The surface covered by this nanobody is a largely helical patch on a globin from Desulfobacterales, where the target's N-terminal segment lies beside a helix from much later in the chain. Nonpolar side chains there are flanked by charged ones, several of them glutamates.

Target sequence: MNIEKLTEITPDLSKMPEKAISELSEKMDLLLAEMNEIMCKRPDVKSLVGEDNIQMMKDNHANHLRFVYSLLKQYNKKVLVDTVCWVYRSYRSRGFHVNYWAAQINTWIEIFKKHLSNTTYEAISPLYEWFSITIPHFSNLSDEELSNAQISVSCDKET

Starting nanobody: QVQLQESGGGLVQAGGSLRLSCAASGTTFSILAMGWYRQAPGKEREFVATIPKRIGPLYADSVKGRFTISRDNAKNTVYLQMNSLKPEDTAVYYCAVILVGESGSGDQPAYWGQGTQVTVSS

Predicted complex (target, then binder):
């Protein structure tokens, strides 16, 4: 499994309804606050992110929502895939456990289902299904790259 | 708890076809994706295909164009149509689901079926 194959299955978000984008923006502070509350209350949170990484986790939640908002406004599947690949490598190198990704994505799905209108939830669901099914593949890519740390890799660009 | 029941395996000649089915039961409303893995004798279990609810399926390169995964959400059932079968497709085929809270490596699904044998003779 490689970056090209992961890119091939990205959803087409280029026709995202303006109402869905506006709703996400309007509720961003609420969604972020609930994500932080739920994840910080998990009994296993320190196993997922590392003892000293709770603030890094909260920063990731904020960055995630800002990134998704930017994608919905101006979709680019290469930017999506490159950013996810970089995020996996960056957080794995800082001690985040592989199980963190499923915990994060499933928690976002629960929060969106609770707080977003059905129309907005359905509009963004293809993106979160893609996040979910690609977890094992991005995890493998990032762990291979970290094992080969002395070799330059395709996921090494910031965007 | 999710329970998975595979069916449809068997013996077939090279170039032939089989259709596998897997029905999920239990607490199935949290299933995000259903799929298939396979394990040949003496080899590691390998990814075959997965299908989420709203986006297109993902296939391993070795089966793309020959296998088709499909899903009946009302029945929580996934199907694998296997065409143009080759001897190298001989394996035990496992149904798998992706749920919240998977443990282990990032490529391990949460629940597995018991497997169904597919044997392709030359």
């Amino acid at each position: 499994m490689n970056i090209e194959k992961l890119t091939e299955i990205t959803p087409d978000l280029s026709k995202m309804p303006e109402k869905a984008i506006s709703e996400l923006s309007e509720k961003m502070d609420l969604l972020l606050a609930e994500m932080n509350e739920i994840m910080c209350k998990r009994p296993d949170v320190k196993s997922l992110v590392g003892e000293d990484n709770i603030q890094m986790m909260k920063d990731n939640h904020a960055n995630h929502l800002r990134f998704v908002y930017s994608l919905l406004k101006q979709y680019n599947k290469k930017v999506l895939v490159d950013t996810v690949c970089w995020v996996y490598r960056s957080y794995r190198s800082r001690g985040f456990h592989v199980n963190y990704w499923a915990a994060q994505i499933n928690t976002w799905i629960e929060i969106f289902k609770k707080h977003l209108s059905n129309t907005t939830y359905e509009a963004i669901s293809p993106l979160y299904e893609w996040f979910s099914i690609t977890i094992p593949h991005f995890s493998n890519l990032s762990d291979e790259e970290l094992s080969n740390a002395q070799i330059s890799v395709s996921c090494d660009k910031e965007t | 708890q999710v329970q998975l029941q595979e069916s449809g395996g068997g013996l077939v000649q090279a170039g032939g076809s089989l259709r596998l089915s897997c029905a999920a039961s239990g607490t199935t409303f949290s299933i995000l994706a259903m799929g298939w893995y396979r394990q040949a004798p003496g080899k590691e279990r390998e990814f075959v295909a997965t299908i989420p609810k709203r986006i297109g399926p993902l296939y391993a390169d070795s089966v793309k164009g020959r296998f088709t995964i499909s899903r009946d959400n009302a029945k929580n059932t996934v199907y694998l149509q296997m065409n143009s079968l080759k001897p190298e497709d001989t394996a035990v085929y496992y149904c798998a689901v992706i749920l919240v809270g998977e443990s282990g490596s990032g490529d391990q699904p949460a629940y597995w079926g018991q497997g169904t044998q597919v044997t392709v003779s030359s």

Residues are numbered sequentially along each chain, not by an antibody scheme. All structures and effects described here come from computational prediction, not measurement, and real binding may differ.

At the start, CDR2 supplies most of the interface. Binder Arg54 forms salt bridges with target Glu122 and Glu129, and the binder backbone from Lys53 to Ile55 hydrogen-bonds to that same Glu129. Binder Thr50 and Pro52 rest against target Ile133, while binder Leu58 covers target Met1, Ile9 and His137. Each variant is compared with the reference, the best design so far, which is initially this nanobody.

When P109Y is introduced into CDR3, predicted binding is greatly weakened. The proline has no steady contact with the target, and the tyrosine variant cannot be placed reliably, so the contacts do not explain the loss. The mutation is dropped.

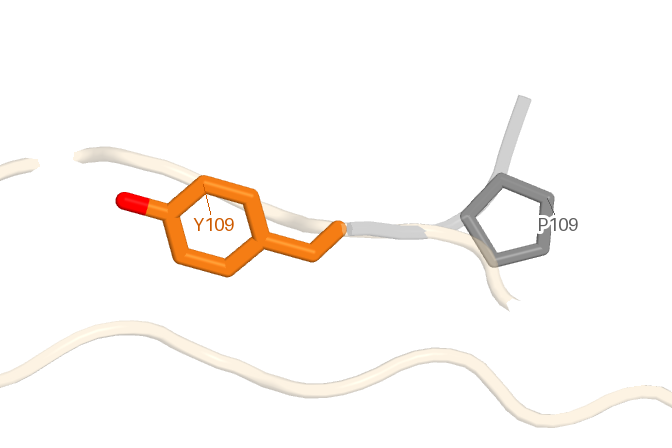
P109Y is shown with the old side chain in gray and the new in orange; target residues, blue in close-ups, are too distant to appear here. In every panel, a dashed line is a polar contact in that particular model; the text goes by what most predictions agree on, which may be fewer bonds.

E102R, also in CDR3, is predicted to improve binding. Glu102 has no steady partner, whereas Arg102 and its neighbor Ser103 both make backbone hydrogen bonds to target Asn106. Binder Leu32 and Ile55 gain packing on target Ile133 and Ile9, respectively, although binder Thr50 and Arg54 lose some. No new salt bridge appears, so the charge reversal may act by changing how the loop settles. This variant becomes the reference.

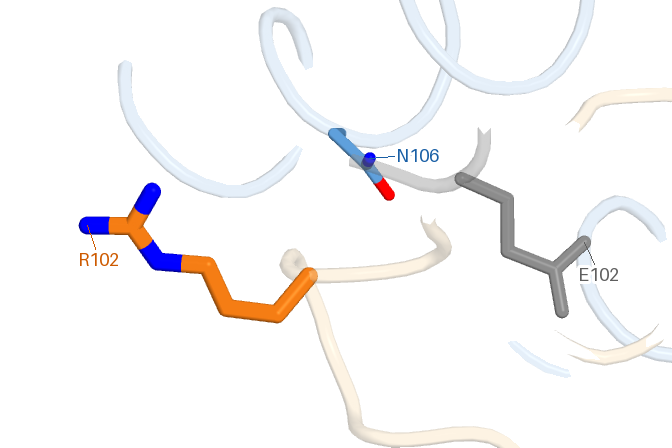
E102R is shown beside target Asn106.

Carrying S105V, the binder is expected to bind far worse than the reference. Ser105 in CDR3 hydrogen-bonds to target Asn99, and valine has no hydroxyl to offer. That loss may contribute, but the variant's position on the target is too uncertain to tell.

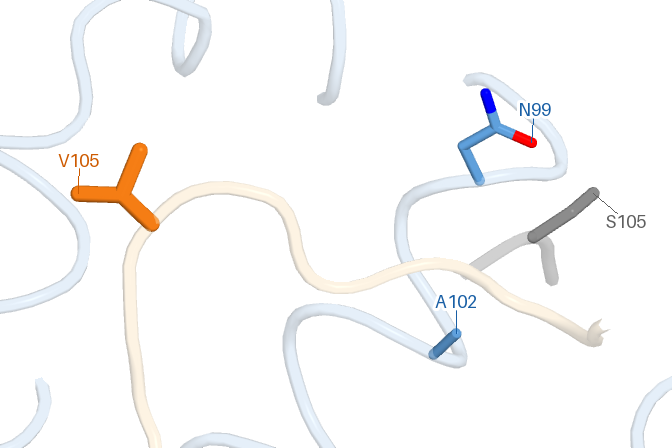
S105V is shown with target Asn99 and Ala102.

In the L58I and P109Y variant, modelled binding is weaker than in the reference. Leu58 touches target Met1 and Ile9, but isoleucine, which branches closer to the backbone, keeps only Ile9. Tyr109 finds packing that proline lacks, against target Val98, Ile135 and Pro136. The binder shifts, gaining hydrogen bonds in CDR2 while losing those from its Ser103 and Ser105. The exchange seems unfavorable overall, and neither mutation is kept.

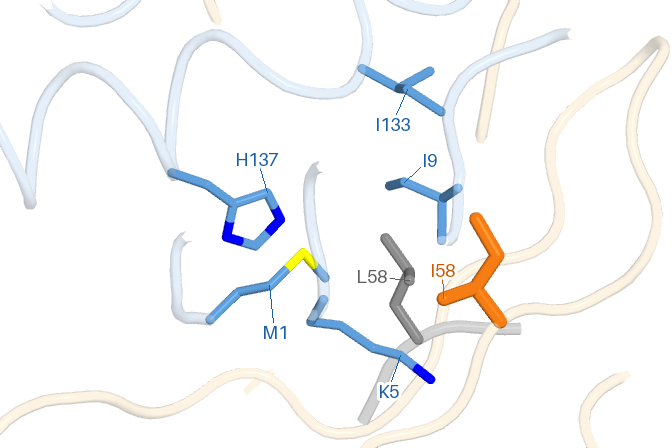
L58I is shown among target Met1, Lys5, Ile9, Ile133 and His137.

Following P52L and R54F in CDR2, predicted binding is sharply reduced. In the reference, Pro52 lies against target Ile133 and Arg54 pairs with target Glu129. Phenylalanine cannot replace that salt bridge, and leucine adds bulk while removing proline's backbone constraint. No dependable complex emerges, and either change could be responsible.

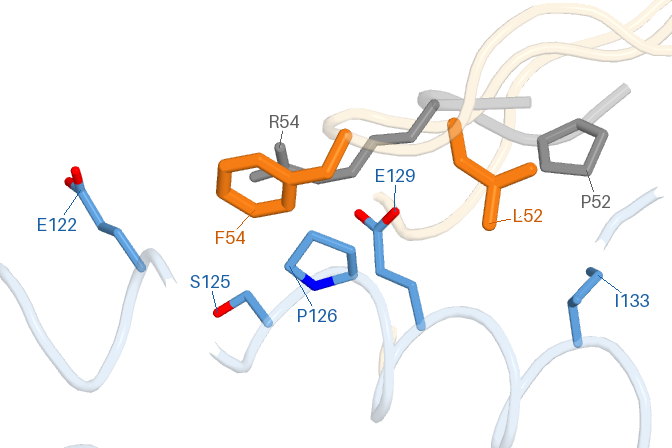
P52L and R54F are shown with target Glu122, Pro126, Glu129 and Ile133.

When L58I alone is introduced into the reference, computed binding is greatly weakened, and the binder has no well-defined placement. Since the two side chains are isomers, leucine's fit against target Met1 and Ile9 probably depends on shape as well as hydrophobicity. The loss is larger than when P109Y accompanies it, a sign that context matters.

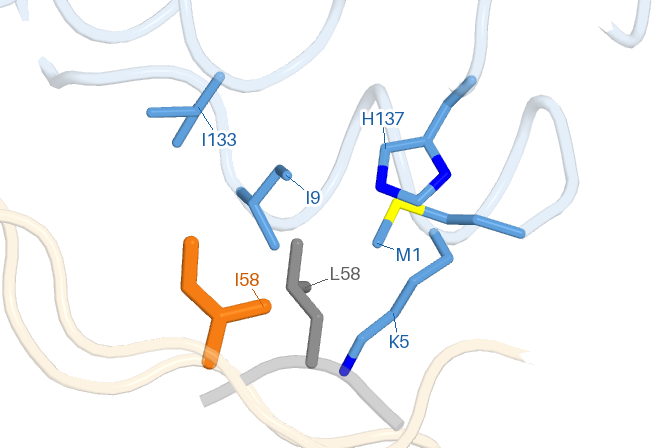
The single mutation L58I is shown near target Met1, Ile9 and His137.

G101S with S105Y appears to impair predicted binding severely. Binder Gly101 only grazes target Asn106 and Ile109, but its flexibility may help CDR3 turn. Tyrosine at 105 retains a hydroxyl, yet holds it much farther out than the serine that bonds to target Asn99. Without a reliable structure, both explanations remain tentative.

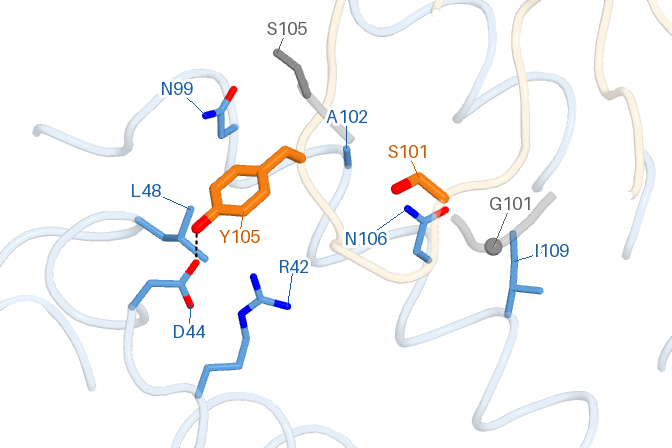
G101S and S105Y are shown with target residues including Asn99, Asn106 and Ile109.

Carrying G106P, the binder is predicted to bind far worse than the reference. Gly106 in CDR3 makes a backbone hydrogen bond to target Ser139. Proline restricts the backbone and lacks an amide hydrogen, so it may be incompatible with the loop as arranged in this reference. Its own contacts cannot be assigned.

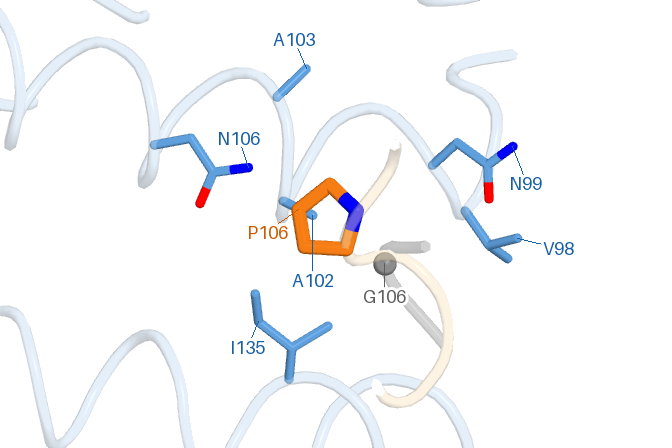
G106P is shown near target Val98, Asn99, Ala102 and Ile135.

In the L32F and G106A variant, the expected association is much weaker than in the reference. Leu32 in CDR1 sits against target Glu129 and Ile133, where a rigid ring may fit poorly, and alanine could disturb the backbone bond from Gly106 to target Ser139. The complex is uncertain, and the two effects cannot be separated.

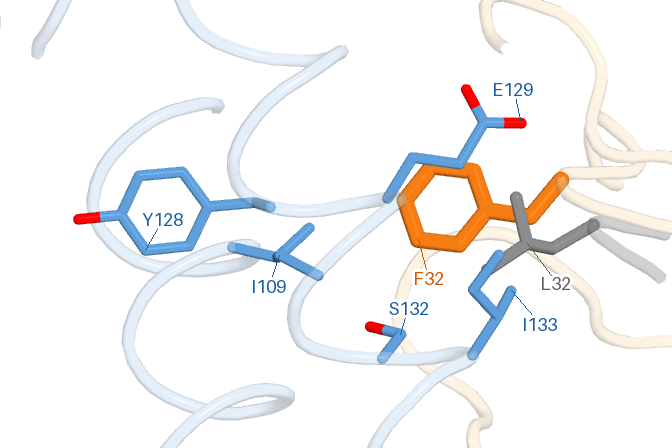
L32F is shown with target Tyr128, Glu129, Ser132 and Ile133.

Following A33Y and P52W, modelled binding falls steeply, leaving no trustworthy arrangement of the two proteins. Ala33 in CDR1 just reaches target Ile133, and Pro52 packs against it. Two large aromatic side chains around the same isoleucine plausibly crowd the interface.

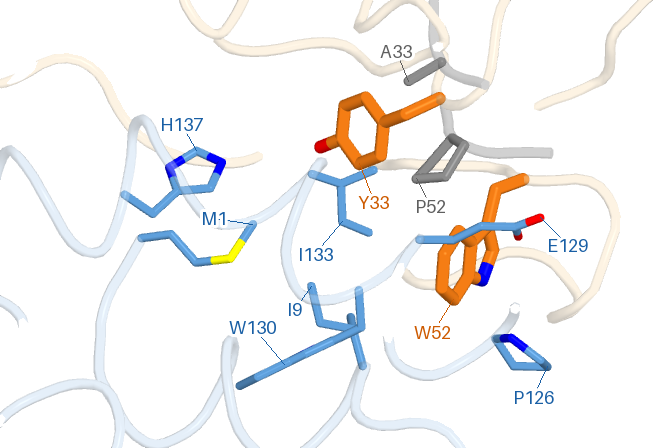
A33Y and P52W are shown with target residues including Glu129, Trp130 and Ile133.

When S103R and D107N are introduced into CDR3, predicted binding is greatly weakened. Ser103 makes a backbone bond to target Asn106, while Asp107 brushes target Pro136 and Ser139. The pair adds bulk and makes the loop more positive, but the variant yields no reliable contacts to show whether either matters.

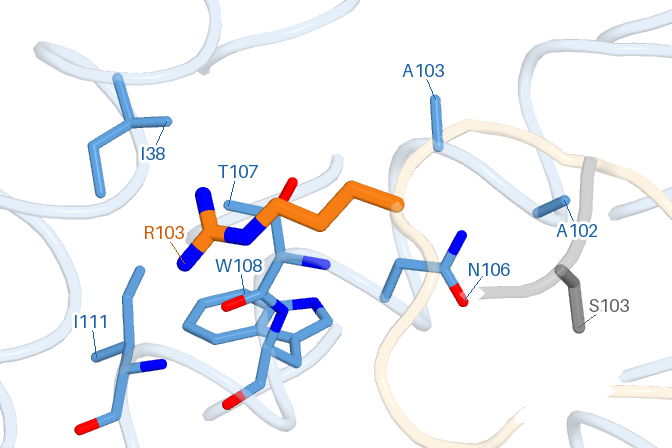
S103R is shown near target Ala102, Asn106 and Thr107.

S103V with G106F appears to have essentially no effect on computed binding. Val103 preserves the backbone bond to target Asn106, which needs no serine hydroxyl, and adds packing on target Ala102 and Ser132. Phe106 trades glycine's hydrogen bond for packing on target Val98 and Ser139, while binder Phe47 loses target His137. Gains and losses seem to cancel, and the reference still carries only E102R.

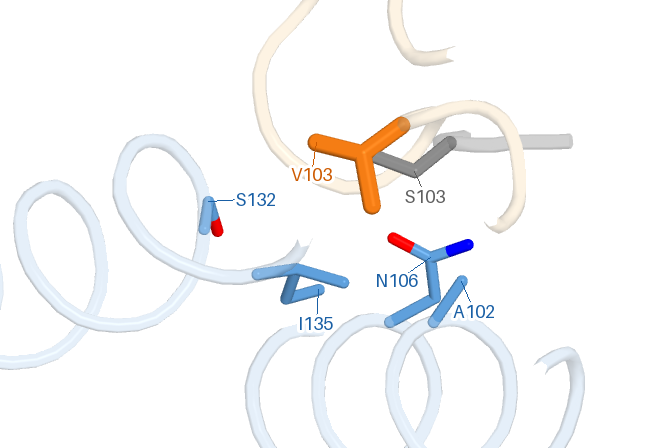
S103V is shown with target Ala102, Asn106, Ser132 and Ile135.

Carrying P52A and P109Y, the binder is expected to bind better than the reference. Position 52 exchanges target Ile133 for Glu129, and the binder shifts so that its Thr50 regains Ile133. Where proline has no steady contact, Tyr109 lays its ring against target Ile135 and Pro136 and hydrogen-bonds to the backbone of target Ser132. The hydrogen bonds from binder Ser103 and Ser105 are lost.

Tyrosine suits a nonpolar patch edged by an exposed backbone group, yet both earlier variants containing it fare poorly. The small, less constrained Ala52 may permit a seating in which the tyrosine pays off, although neither mutation can be credited alone. Both enter the reference.

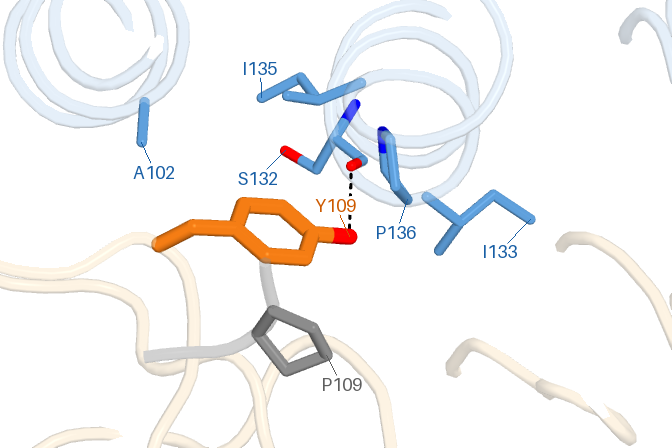
P109Y is shown with target Ser132, Ile133, Ile135 and Pro136.

In the G106P and A110Q variant, predicted binding is stronger than in the reference. Pro106 lightly touches target Arg42 and Asp44, where glycine grazes only Arg42. Position 110 has no steady contact before or after, and binder Val100 loses target Ile109, so contacts do not explain the gain. Gly106 no longer bonds to target Ser139 in this reference, which may be why proline is now tolerated. It might stiffen the loop usefully, but Gln110 could also contribute. Both are carried forward.

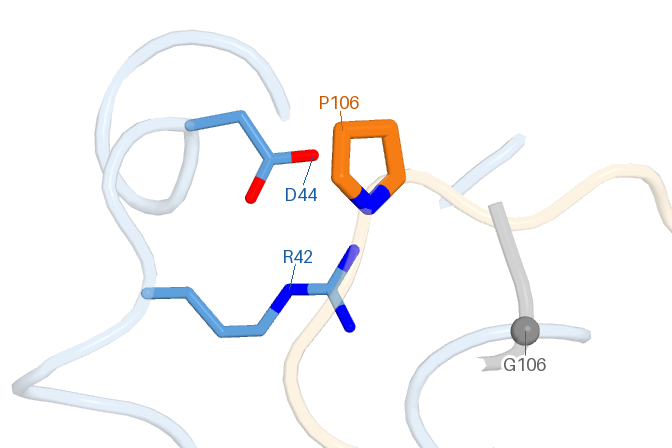
G106P is shown beside target Arg42 and Asp44.

Following L58M and G104L, computed binding is sharply reduced. Met58 keeps target Ile9 but exchanges target Met1 for Ile133. Leu104, like the glycine it replaces, only skims target Arg42, adding a light touch on target Asn106. CDR3 gains contacts with target Asn106, Ile109 and Glu110, yet binder Tyr109 loses target Pro136. The new contacts apparently fail to compensate for those lost.

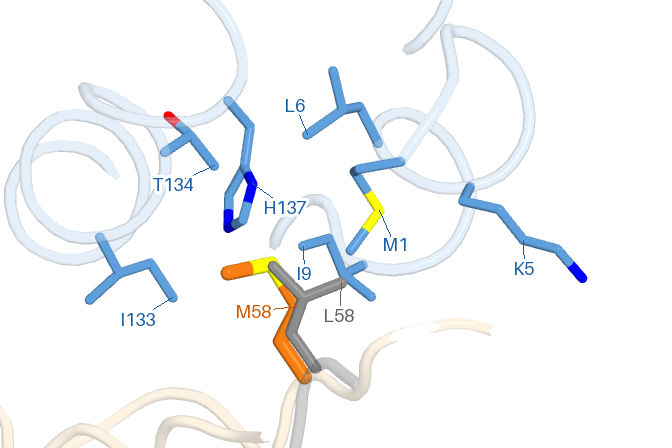
L58M is shown among target Met1, Leu6, Ile9, Ile133 and His137.

When P106A and D107V are introduced into the reference, modelled binding is greatly weakened. Both positions remain in marginal contact with target Arg42, and only proline's light touch on target Asp44 disappears. So small a change does not account for the result; loop rigidity or the lost negative charge may matter instead.

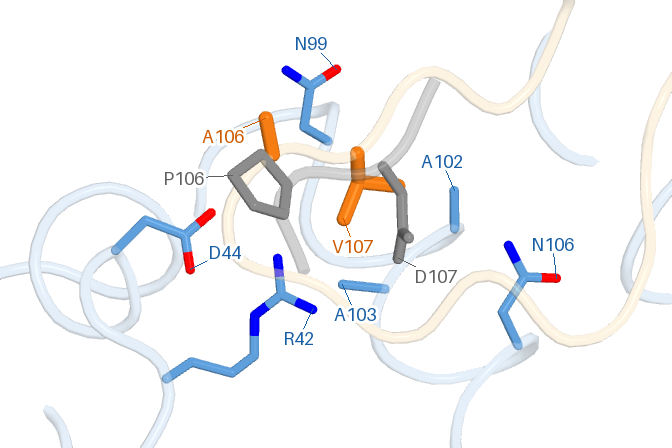
P106A and D107V are shown with target residues including Arg42, Asp44 and Asn106.

I98L, in CDR3, is predicted to impair binding severely. Ile98 rests on target Ile133, whereas leucine scarcely reaches target Ser132. Binder Tyr109 also loses its hydrogen bond to Ser132 and its packing on target Ile135 and Pro136. This single mutation suggests that the β-branched isoleucine both contacts the target and helps position the tyrosine. The reference is retained.

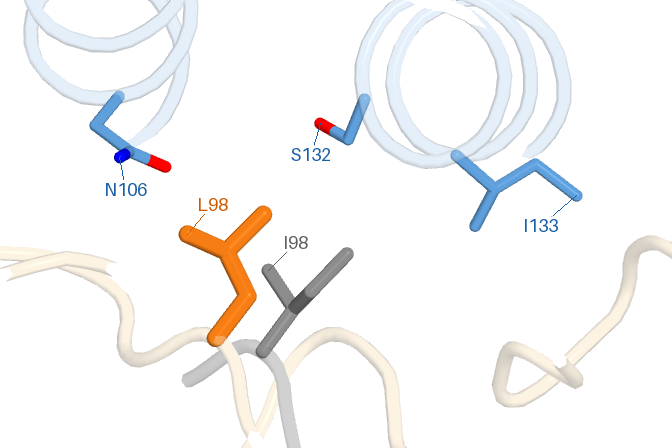
I98L is shown with target Asn106, Ser132 and Ile133.

The best design overall carries P52A, E102R, G106P, P109Y and A110Q. It is predicted to bind far better than the starting nanobody, and its interface is modelled with confidence.

Final sequence: QVQLQESGGGLVQAGGSLRLSCAASGTTFSILAMGWYRQAPGKEREFVATIAKRIGPLYADSVKGRFTISRDNAKNTVYLQMNSLKPEDTAVYYCAVILVGRSGSPDQYQYWGQGTQVTVSS

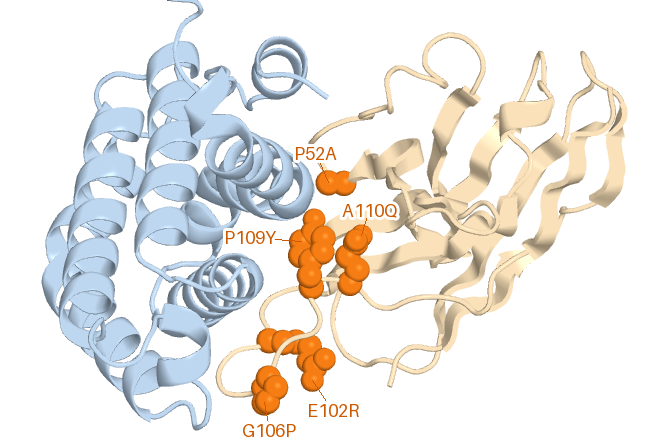
The final complex is shown with the target in pale blue, the binder in pale orange and the side chains that differ from the start as orange spheres.

The predictions favor a binder that meets the target helix around Glu129 and Ile133 with both charge and closely fitted packing. Binder position 54 supplies an arginine for target Glu122 and Glu129, supported by CDR2 backbone hydrogen bonds. Aliphatic side chains at binder positions 32, 55, 58 and 98 provide much of the packing, with leucine preferred at 58 and isoleucine at 98. A small residue at 52 is favored together with tyrosine at 109, which reaches target Ser132, Ile135 and Pro136. Elsewhere in CDR3, arginine is preferred to glutamate at 102, and Pro106 with Gln110 is favored once Ala52 and Tyr109 are present.

The predictions disfavor variants that put bulky residues around target Ile133, remove binder Arg54, or swap leucine and isoleucine at binder positions 58 and 98. They also argue for caution across binder residues 101 to 107, where even lightly contacting positions can matter and a mutation's effect seems to depend on the rest of the design.